Researcher: The target is a Bet v I/Major latex protein domain-containing protein from Thalictroideae: MAEQKQWKKWQAKLSAKLTGSSTDQIWPLLEDYCNIHKWLQVLDTCYHVEGSPDPGQPGCIRYCSGPAIPVDKDGDTIIWANEKLLIMDPVERYLSYEINENNTGFDNYVATIKVVPGDNDNQNGCEIEWSFVSNPIKGLTLENFVSYIRSNLDTMAKRMEVATQAV

The starting antibody Fv, numbered sequentially along each chain, is: VH: QVQLVQSGAEVKKPGASVKVSCKAFGYSFTNYYIHWVRQAPGQGLEWVGWINPFSGETNYAQKFQGRVTMTRDTSISTAYMELSRLRSDDTAVYYCARQYKFRPILSIWGQGTMVTVSS VL: DIQMTQSPSSVSASVGDRVTIACRASESIEDVLNWYQQRPGKAPQLLIYAADRLASGVPSRFSGSGSGTDFTLTINSLQPEDFATYYCQQLDVDSSTFGGGTKLEIK

Computed backbone of the complex, before any changes:
Amino acid sequence: MAEQKQWKKWQAKLSAKLTGSSTDQIWPLLEDYCNIHKWLQVLDTCYHVEGSPDPGQPGCIRYCSGPAIPVDKDGDTIIWANEKLLIMDPVERYLSYEINENNTGFDNYVATIKVVPGDNDNQNGCEIEWSFVSNPIKGLTLENFVSYIRSNLDTMAKRMEVATQAV
Amino acid sequence: QVQLVQSGAEVKKPGASVKVSCKAFGYSFTNYYIHWVRQAPGQGLEWVGWINPFSGETNYAQKFQGRVTMTRDTSISTAYMELSRLRSDDTAVYYCARQYKFRPILSIWGQGTMVTVSS
Amino acid sequence: DIQMTQSPSSVSASVGDRVTIACRASESIEDVLNWYQQRPGKAPQLLIYAADRLASGVPSRFSGSGSGTDFTLTINSLQPEDFATYYCQQLDVDSSTFGGGTKLEIK
Repeated sequence: MAEQKQWKKWQAKLSAKLTGSSTDQIWPLLEDYCNIHKWLQVLDTCYHVEGSPDPGQPGCIRYCSGPAIPVDKDGDTIIWANEKLLIMDPVERYLSYEINENNTGFDNYVATIKVVPGDNDNQNGCEIEWSFVSNPIKGLTLENFVSYIRSNLDTMAKRMEVATQAV
Repeated sequence: QVQLVQSGAEVKKPGASVKVSCKAFGYSFTNYYIHWVRQAPGQGLEWVGWINPFSGETNYAQKFQGRVTMTRDTSISTAYMELSRLRSDDTAVYYCARQYKFRPILSIWGQGTMVTVSS
Repeated sequence: DIQMTQSPSSVSASVGDRVTIACRASESIEDVLNWYQQRPGKAPQLLIYAADRLASGVPSRFSGSGSGTDFTLTINSLQPEDFATYYCQQLDVDSSTFGGGTKLEIK
């Protein structure tokens, strides 16, 4: 069956623990679909794409772009992606989205971000789970990509925790 | 401008330590790995290791385990590499280079720091 | 531990020539292979990433190809500024290895 062999889709599930912020404090930050750039350092810009369904409705597209990310020493290429909301479930506190048009090489990328109550060691807090399925991305290994998602998730958790714990 | 600016040349005796700095400008320091790569006179490039400035996590080439320490100070956007128990064959130009965490490339390099180890 | 073998170690060529430089990995690195150019006294500069993608501002006379273990850098119609040393690199989460370098000299 070597001829039936396809490159496996990449998939992983990562989580980050937030010790001082509850699910009720964190979920609204993710539910605010077109403001994800507040929580991700890799993005400068996020806005609702005109003509797509309203924010929070399936089909809503958010345009996301990062700061200039140099590929060479002159280094001013802005990365961007259109991210289409597939599911927004405020009862179970998860959303799923896919990346459509982009200049970063994402290929059939679908992510689910869920907020769950903390476990036994973290009963007053929560965890953010970030899972994905994607085709392999040119110029990356799965380990490179998981490391990238890990970094983004950890930054998101830290920023959200700071924002929800302000006096 | 996005750039990495390194500390000046160092002259050390065998057995000493050296600490080279790499200051980042024009970008979000904690969002990118910093690599250290050295080049002995007339020789090729040799990878020393990396640091994740967000977490402080490090990864060192096996050759340098136990002699190299990489640190950072996020308040001044600066990475450091310290190499101890110096030998004459540690004489090299030491570069820092930035990796965007998404792609495994070193697109921005510091100007290099010459470290000379001589008795 | 992945070994990166570059050949030739040096090459003499004239302006206008076509030059090909080879890089071989000891095990498959898929398409995660970079090429750097280093001019004398300067830091390396990224030339090609993902085996075949030109970095921004790199002239189209440069091209890369290959996947798995065997990779090439090709320079069509050499210019005076192309006389430099070229390095391939594999880079993963845990480690990185450079090839030994290829010095391109004027004939």

Modeller: All structures and binding effects here are computed predictions, not measurements.

Researcher: What happens with VH K101→T and P104→N, both in CDR-H3?

Modeller: The modelled interaction gets much weaker. In the starting design, VH K101 hydrogen-bonds to target S151, and VH P104 rests against target L140 and N144. The variant cannot be placed reliably, but losing lysine's reach and proline's rigidity may unsettle the loop. The starting design remains the parent.

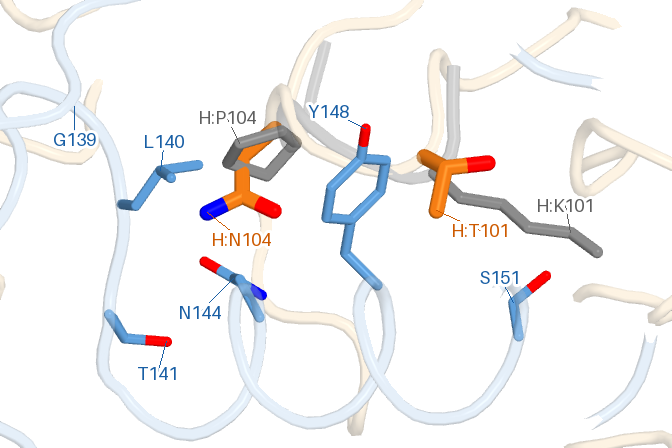
VH K101→T and P104→N are overlaid on the parent's pose near target L140, N144 and S151, with old side chains gray, new ones orange and target residues blue. Here and below, any dashes link polar atoms that lie close in one sampled model; the discussion ignores those that don't recur across predictions.

Researcher: And VH S107→D in CDR-H3 with VL R53→I in CDR-L2?

Modeller: That is predicted to be advantageous, and becomes the parent. VH D107 packs against target P70, replacing serine's hydrogen bond to that residue's backbone. VL I53 keeps the contact with target K138, plausibly with less repulsion than arginine. VL S56 also gains contacts with target P70, D72 and G75. Either swap could be responsible.

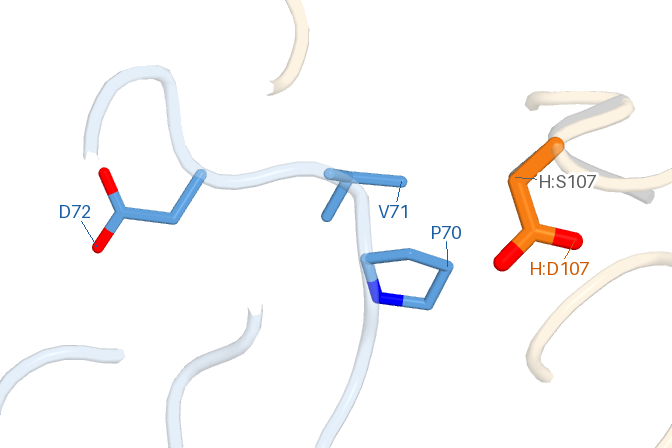
VH S107→D is shown beside target P70, V71 and D72.

Researcher: What about VH R103→Q in CDR-H3 and VL A55→G in CDR-L2?

Modeller: The pair is predicted to be severely damaging and is dropped. VH R103 hydrogen-bonds to the backbone of target T104 and K138, while VL A55 only grazes target V71 to K73. Glutamine may fall short and glycine may loosen its loop, though no dependable structure confirms this.

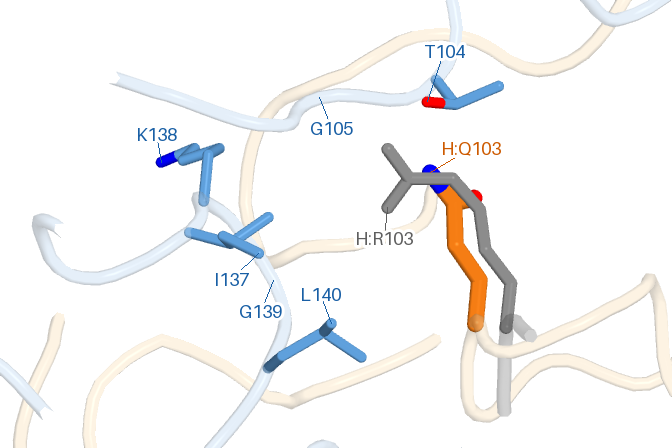
VH R103→Q appears with target T104, K138 and L140.

Researcher: How do VH Y33→T in CDR-H1 and VL D31→Y in CDR-L1 fare?

Modeller: They weaken the modelled interaction, so the parent stays. VL Y31 still touches target K138, but loses aspartate's salt bridge to it and the hydrogen bond to target G139's backbone. VH Y33 had only a marginal contact with target S147 to lose, so the missing charge is a plausible, unproven cause.

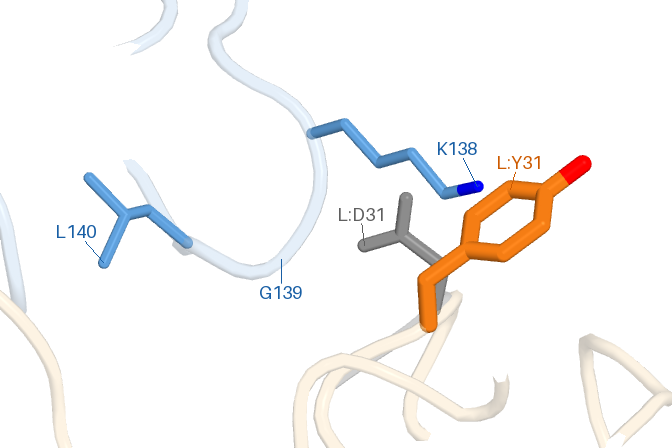
VL D31→Y is drawn against target K138, G139 and L140.

Researcher: What follows from VH D107→I with VL V93→S in CDR-L3?

Modeller: The modelled interaction gets weaker, and neither swap is kept. VH I107 still meets target P70, but VL S56 loses its hold on target P70 and D72. VL V93 lay against helical target residues E143 and S147, which the smaller serine merely brushes.

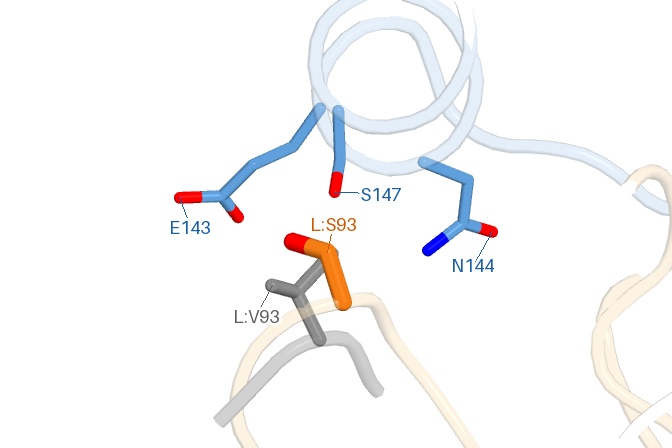
VL V93→S is shown near target E143, N144 and S147.

Researcher: And VH F102→Y in CDR-H3 with the framework swap VL Y49→K?

Modeller: This variant is predicted to be highly damaging and is discarded. VH F102 occupies a largely hydrophobic pocket of target T104, F106, L140, F145 and Y148. The pose shifts, and tyrosine instead hydrogen-bonds to target S151, perhaps because the pocket cannot accommodate its hydroxyl. VL K49 also loses the old tyrosine's packing and hydrogen bond with target V71.

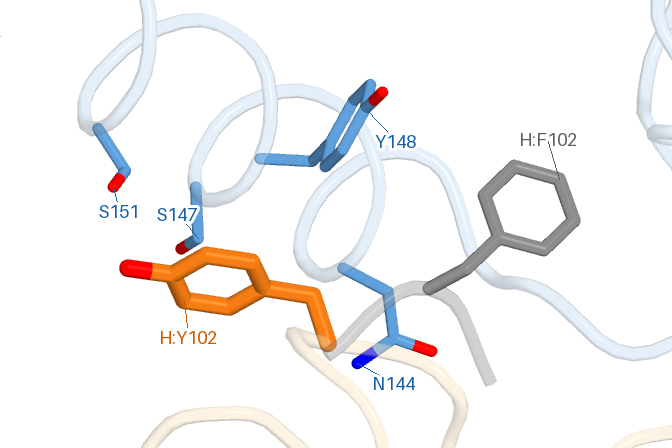
VH F102→Y appears near target S147, Y148 and S151, with the parent overlaid on the new pose.

Researcher: What do VH I105→S in CDR-H3 and VL V93→Y do?

Modeller: They make the modelled interaction far weaker, leaving the parent in place. VH I105 normally touches target V71, and VL V93 touches target E143 and S147. With no trustworthy pose, lost hydrophobic contact from serine and crowding from tyrosine remain guesses.

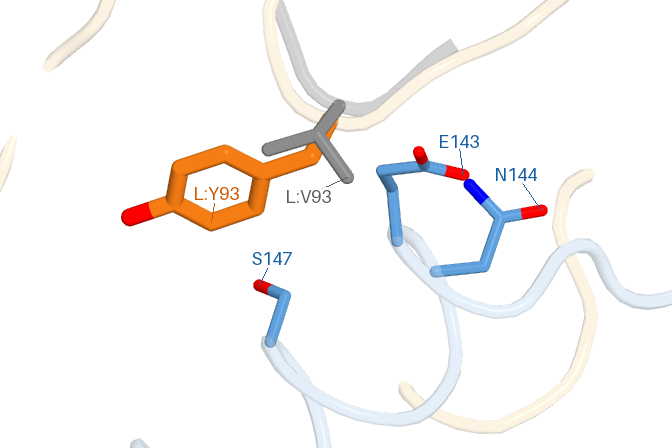
VL V93→Y is drawn beside target E143, N144 and S147.

Researcher: How about the neighbouring swaps VH F102→L and R103→F?

Modeller: The modelled interaction gets stronger, and both carry forward. VH L102 reaches the same pocket residues as phenylalanine, so a ring seems unnecessary there. VH F103 trades arginine's hydrogen bonds for packing against target I69, G139 and L140, a nonpolar surface that should suit it. VH Y100 gains a hydrogen bond to target P67's backbone. Neither swap can take sole credit.

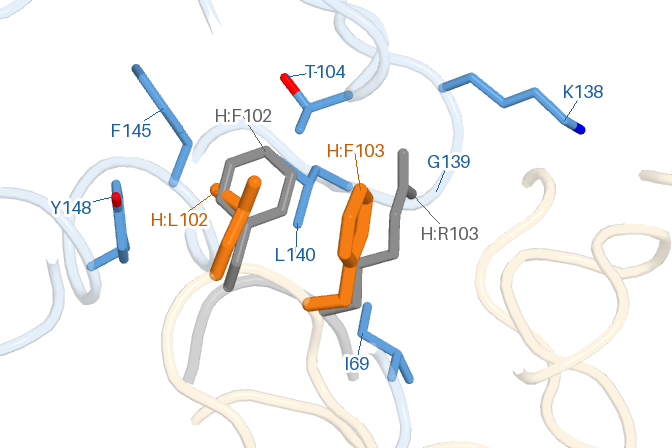
VH F102→L and R103→F are shown among target I69, T104, L140, F145 and Y148.

Researcher: What of VH Q99→L and K101→Q in CDR-H3?

Modeller: They are predicted to be tolerated, with no real change, so the parent stands. Neither residue at VH 99 steadily contacts the target. VH Q101 retains lysine's packing against target V42 and Y148 but loses the hydrogen bond to target S151, suggesting that bond is dispensable.

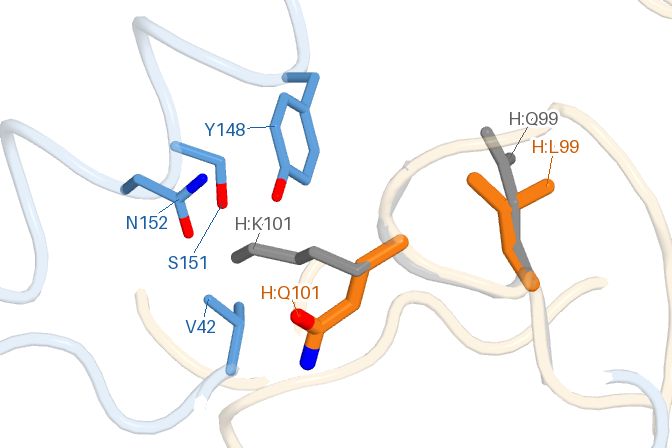
VH Q99→L and K101→Q appear with target V42, Y148 and S151.

Researcher: And VH K101→Q paired with VH N31→D in CDR-H1?

Modeller: The modelled interaction stays about the same, and the parent is retained. VH D31 exchanges asparagine's hydrogen bond to target Q41 for packing and adds a salt bridge to target R159. VH Q101 now keeps only target V42. Gains and losses may cancel, or all be minor.

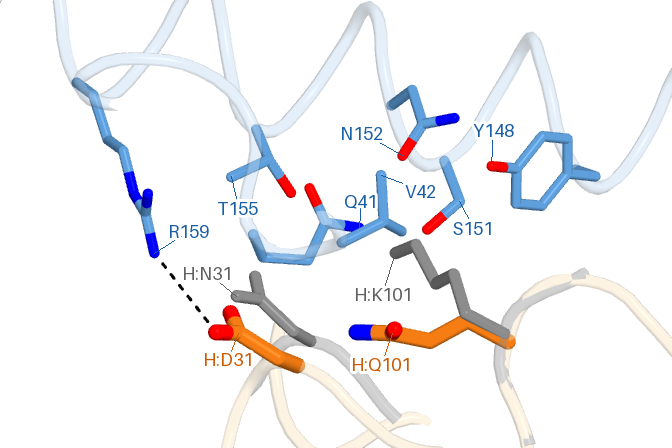
VH N31→D and K101→Q are drawn near target Q41, V42, Y148 and R159.

Researcher: What if VH F103→R and D107→S restore those starting residues?

Modeller: The modelled interaction becomes much weaker, so neither is adopted. VH R103 recovers its hydrogen bonds but gives up the ring's packing, and VH S107 loses target P70. The pose shifts, separating VH F54 from target D154 and K158. This supports the parent's pair without separating their contributions.

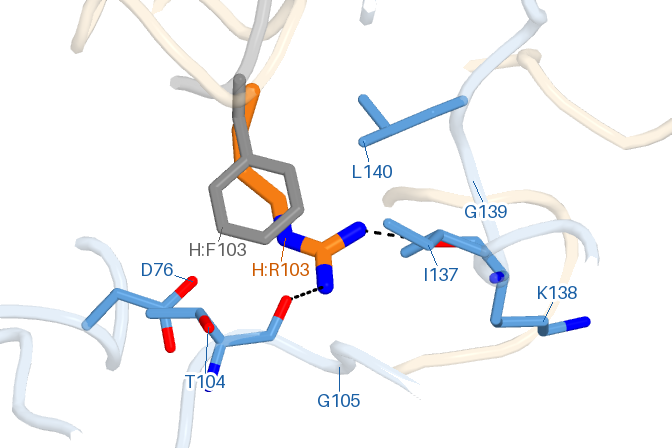
VH F103→R is shown with target T104, K138, G139 and L140.

Researcher: How does VH L102→M do with VL V32→I in CDR-L1?

Modeller: It is predicted to be very damaging and is set aside. VH M102 stays in the pocket but loses target T104, while VL I32 keeps valine's contacts with target G139 and L140. VH K101 also loses target Y148. These modest differences do not fully explain so large an effect.

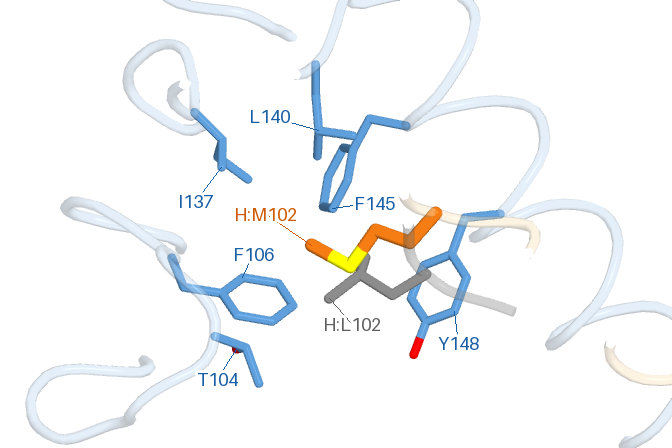
VH L102→M appears among target T104, F106, L140, F145 and Y148.

Researcher: And VH L102→E with VL D31→E?

Modeller: A far weaker modelled interaction results, and the parent stays. No reliable pose emerges, but burying glutamate in leucine's hydrophobic pocket would probably be costly. VL E31 keeps its charge, though its extra length could disturb the bonds to target K138 and G139.

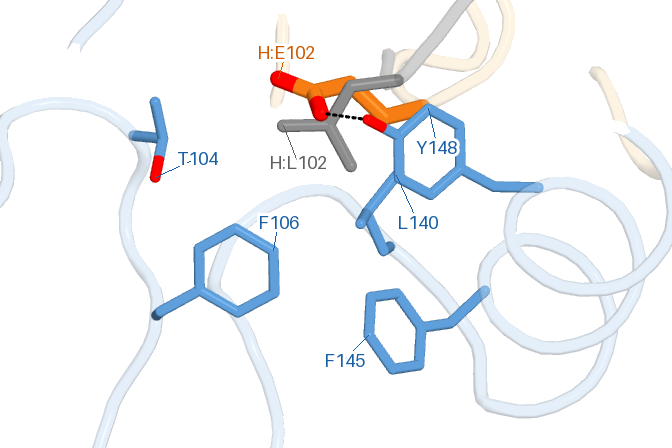
VH L102→E is drawn with target F106, L140, F145 and Y148.

Researcher: What about VH F54→I in CDR-H2 with VH L102→K?

Modeller: Together they are predicted to be strongly damaging and are not kept. VH K102 hydrogen-bonds to target T104, but brings a charge beside target F106 and L140, which is probably unfavorable. The pose shifts, and VH I54 only skims the target where phenylalanine lay against target D154, T155 and K158.

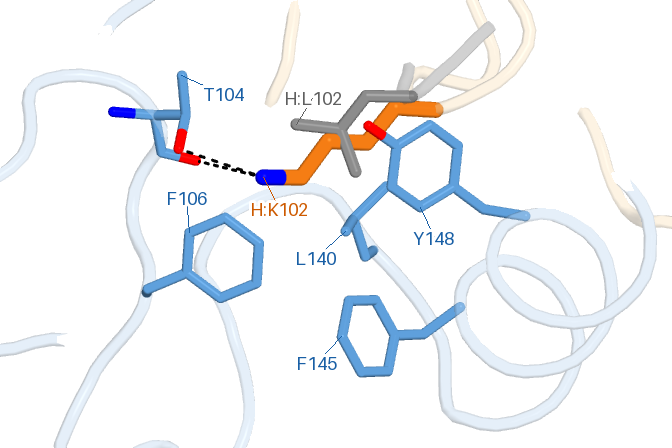
VH L102→K is shown among target T104, F106, L140 and Y148.

Researcher: Which design comes out best overall?

Modeller: The one with VH F102→L, R103→F and S107→D plus VL R53→I, whose modelled interaction is far stronger than the starting design's: VH: QVQLVQSGAEVKKPGASVKVSCKAFGYSFTNYYIHWVRQAPGQGLEWVGWINPFSGETNYAQKFQGRVTMTRDTSISTAYMELSRLRSDDTAVYYCARQYKLFPILDIWGQGTMVTVSS VL: DIQMTQSPSSVSASVGDRVTIACRASESIEDVLNWYQQRPGKAPQLLIYAADILASGVPSRFSGSGSGTDFTLTINSLQPEDFATYYCQQLDVDSSTFGGGTKLEIK

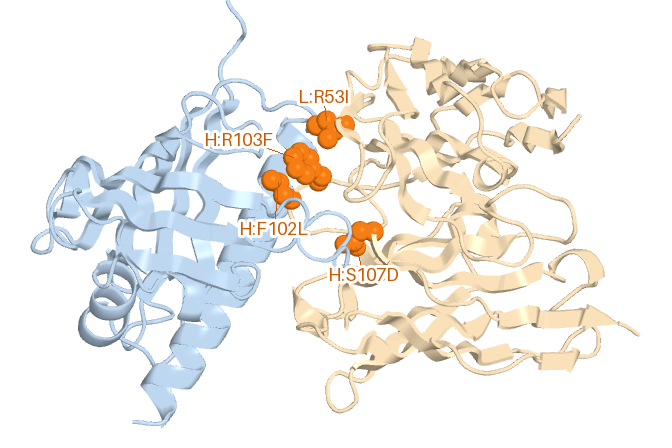
The final complex shows the target in pale blue and the binder in pale orange, with side chains that differ from the start as orange spheres.

Researcher: What does this target want from a binder?

Modeller: The predictions favor a hydrophobic CDR-H3 tip, with VH L102 in the pocket and VH F103 across target I69 and L140. Around it, they favor VH D107 beside target P70, aromatic VH F54 against the helix, and acidic VL D31 and D52 with uncharged VL I53 around target K138. Compact, nonpolar valine appears to suit VL 32 and 93, while VH 31, 99 and 101 allow some variation.

They argue against charge, tyrosine or methionine at VH 102, polar replacements for VH P104 and I105, and removing the acid at VL 31. Because the swaps come in pairs, each single-position preference remains an inference.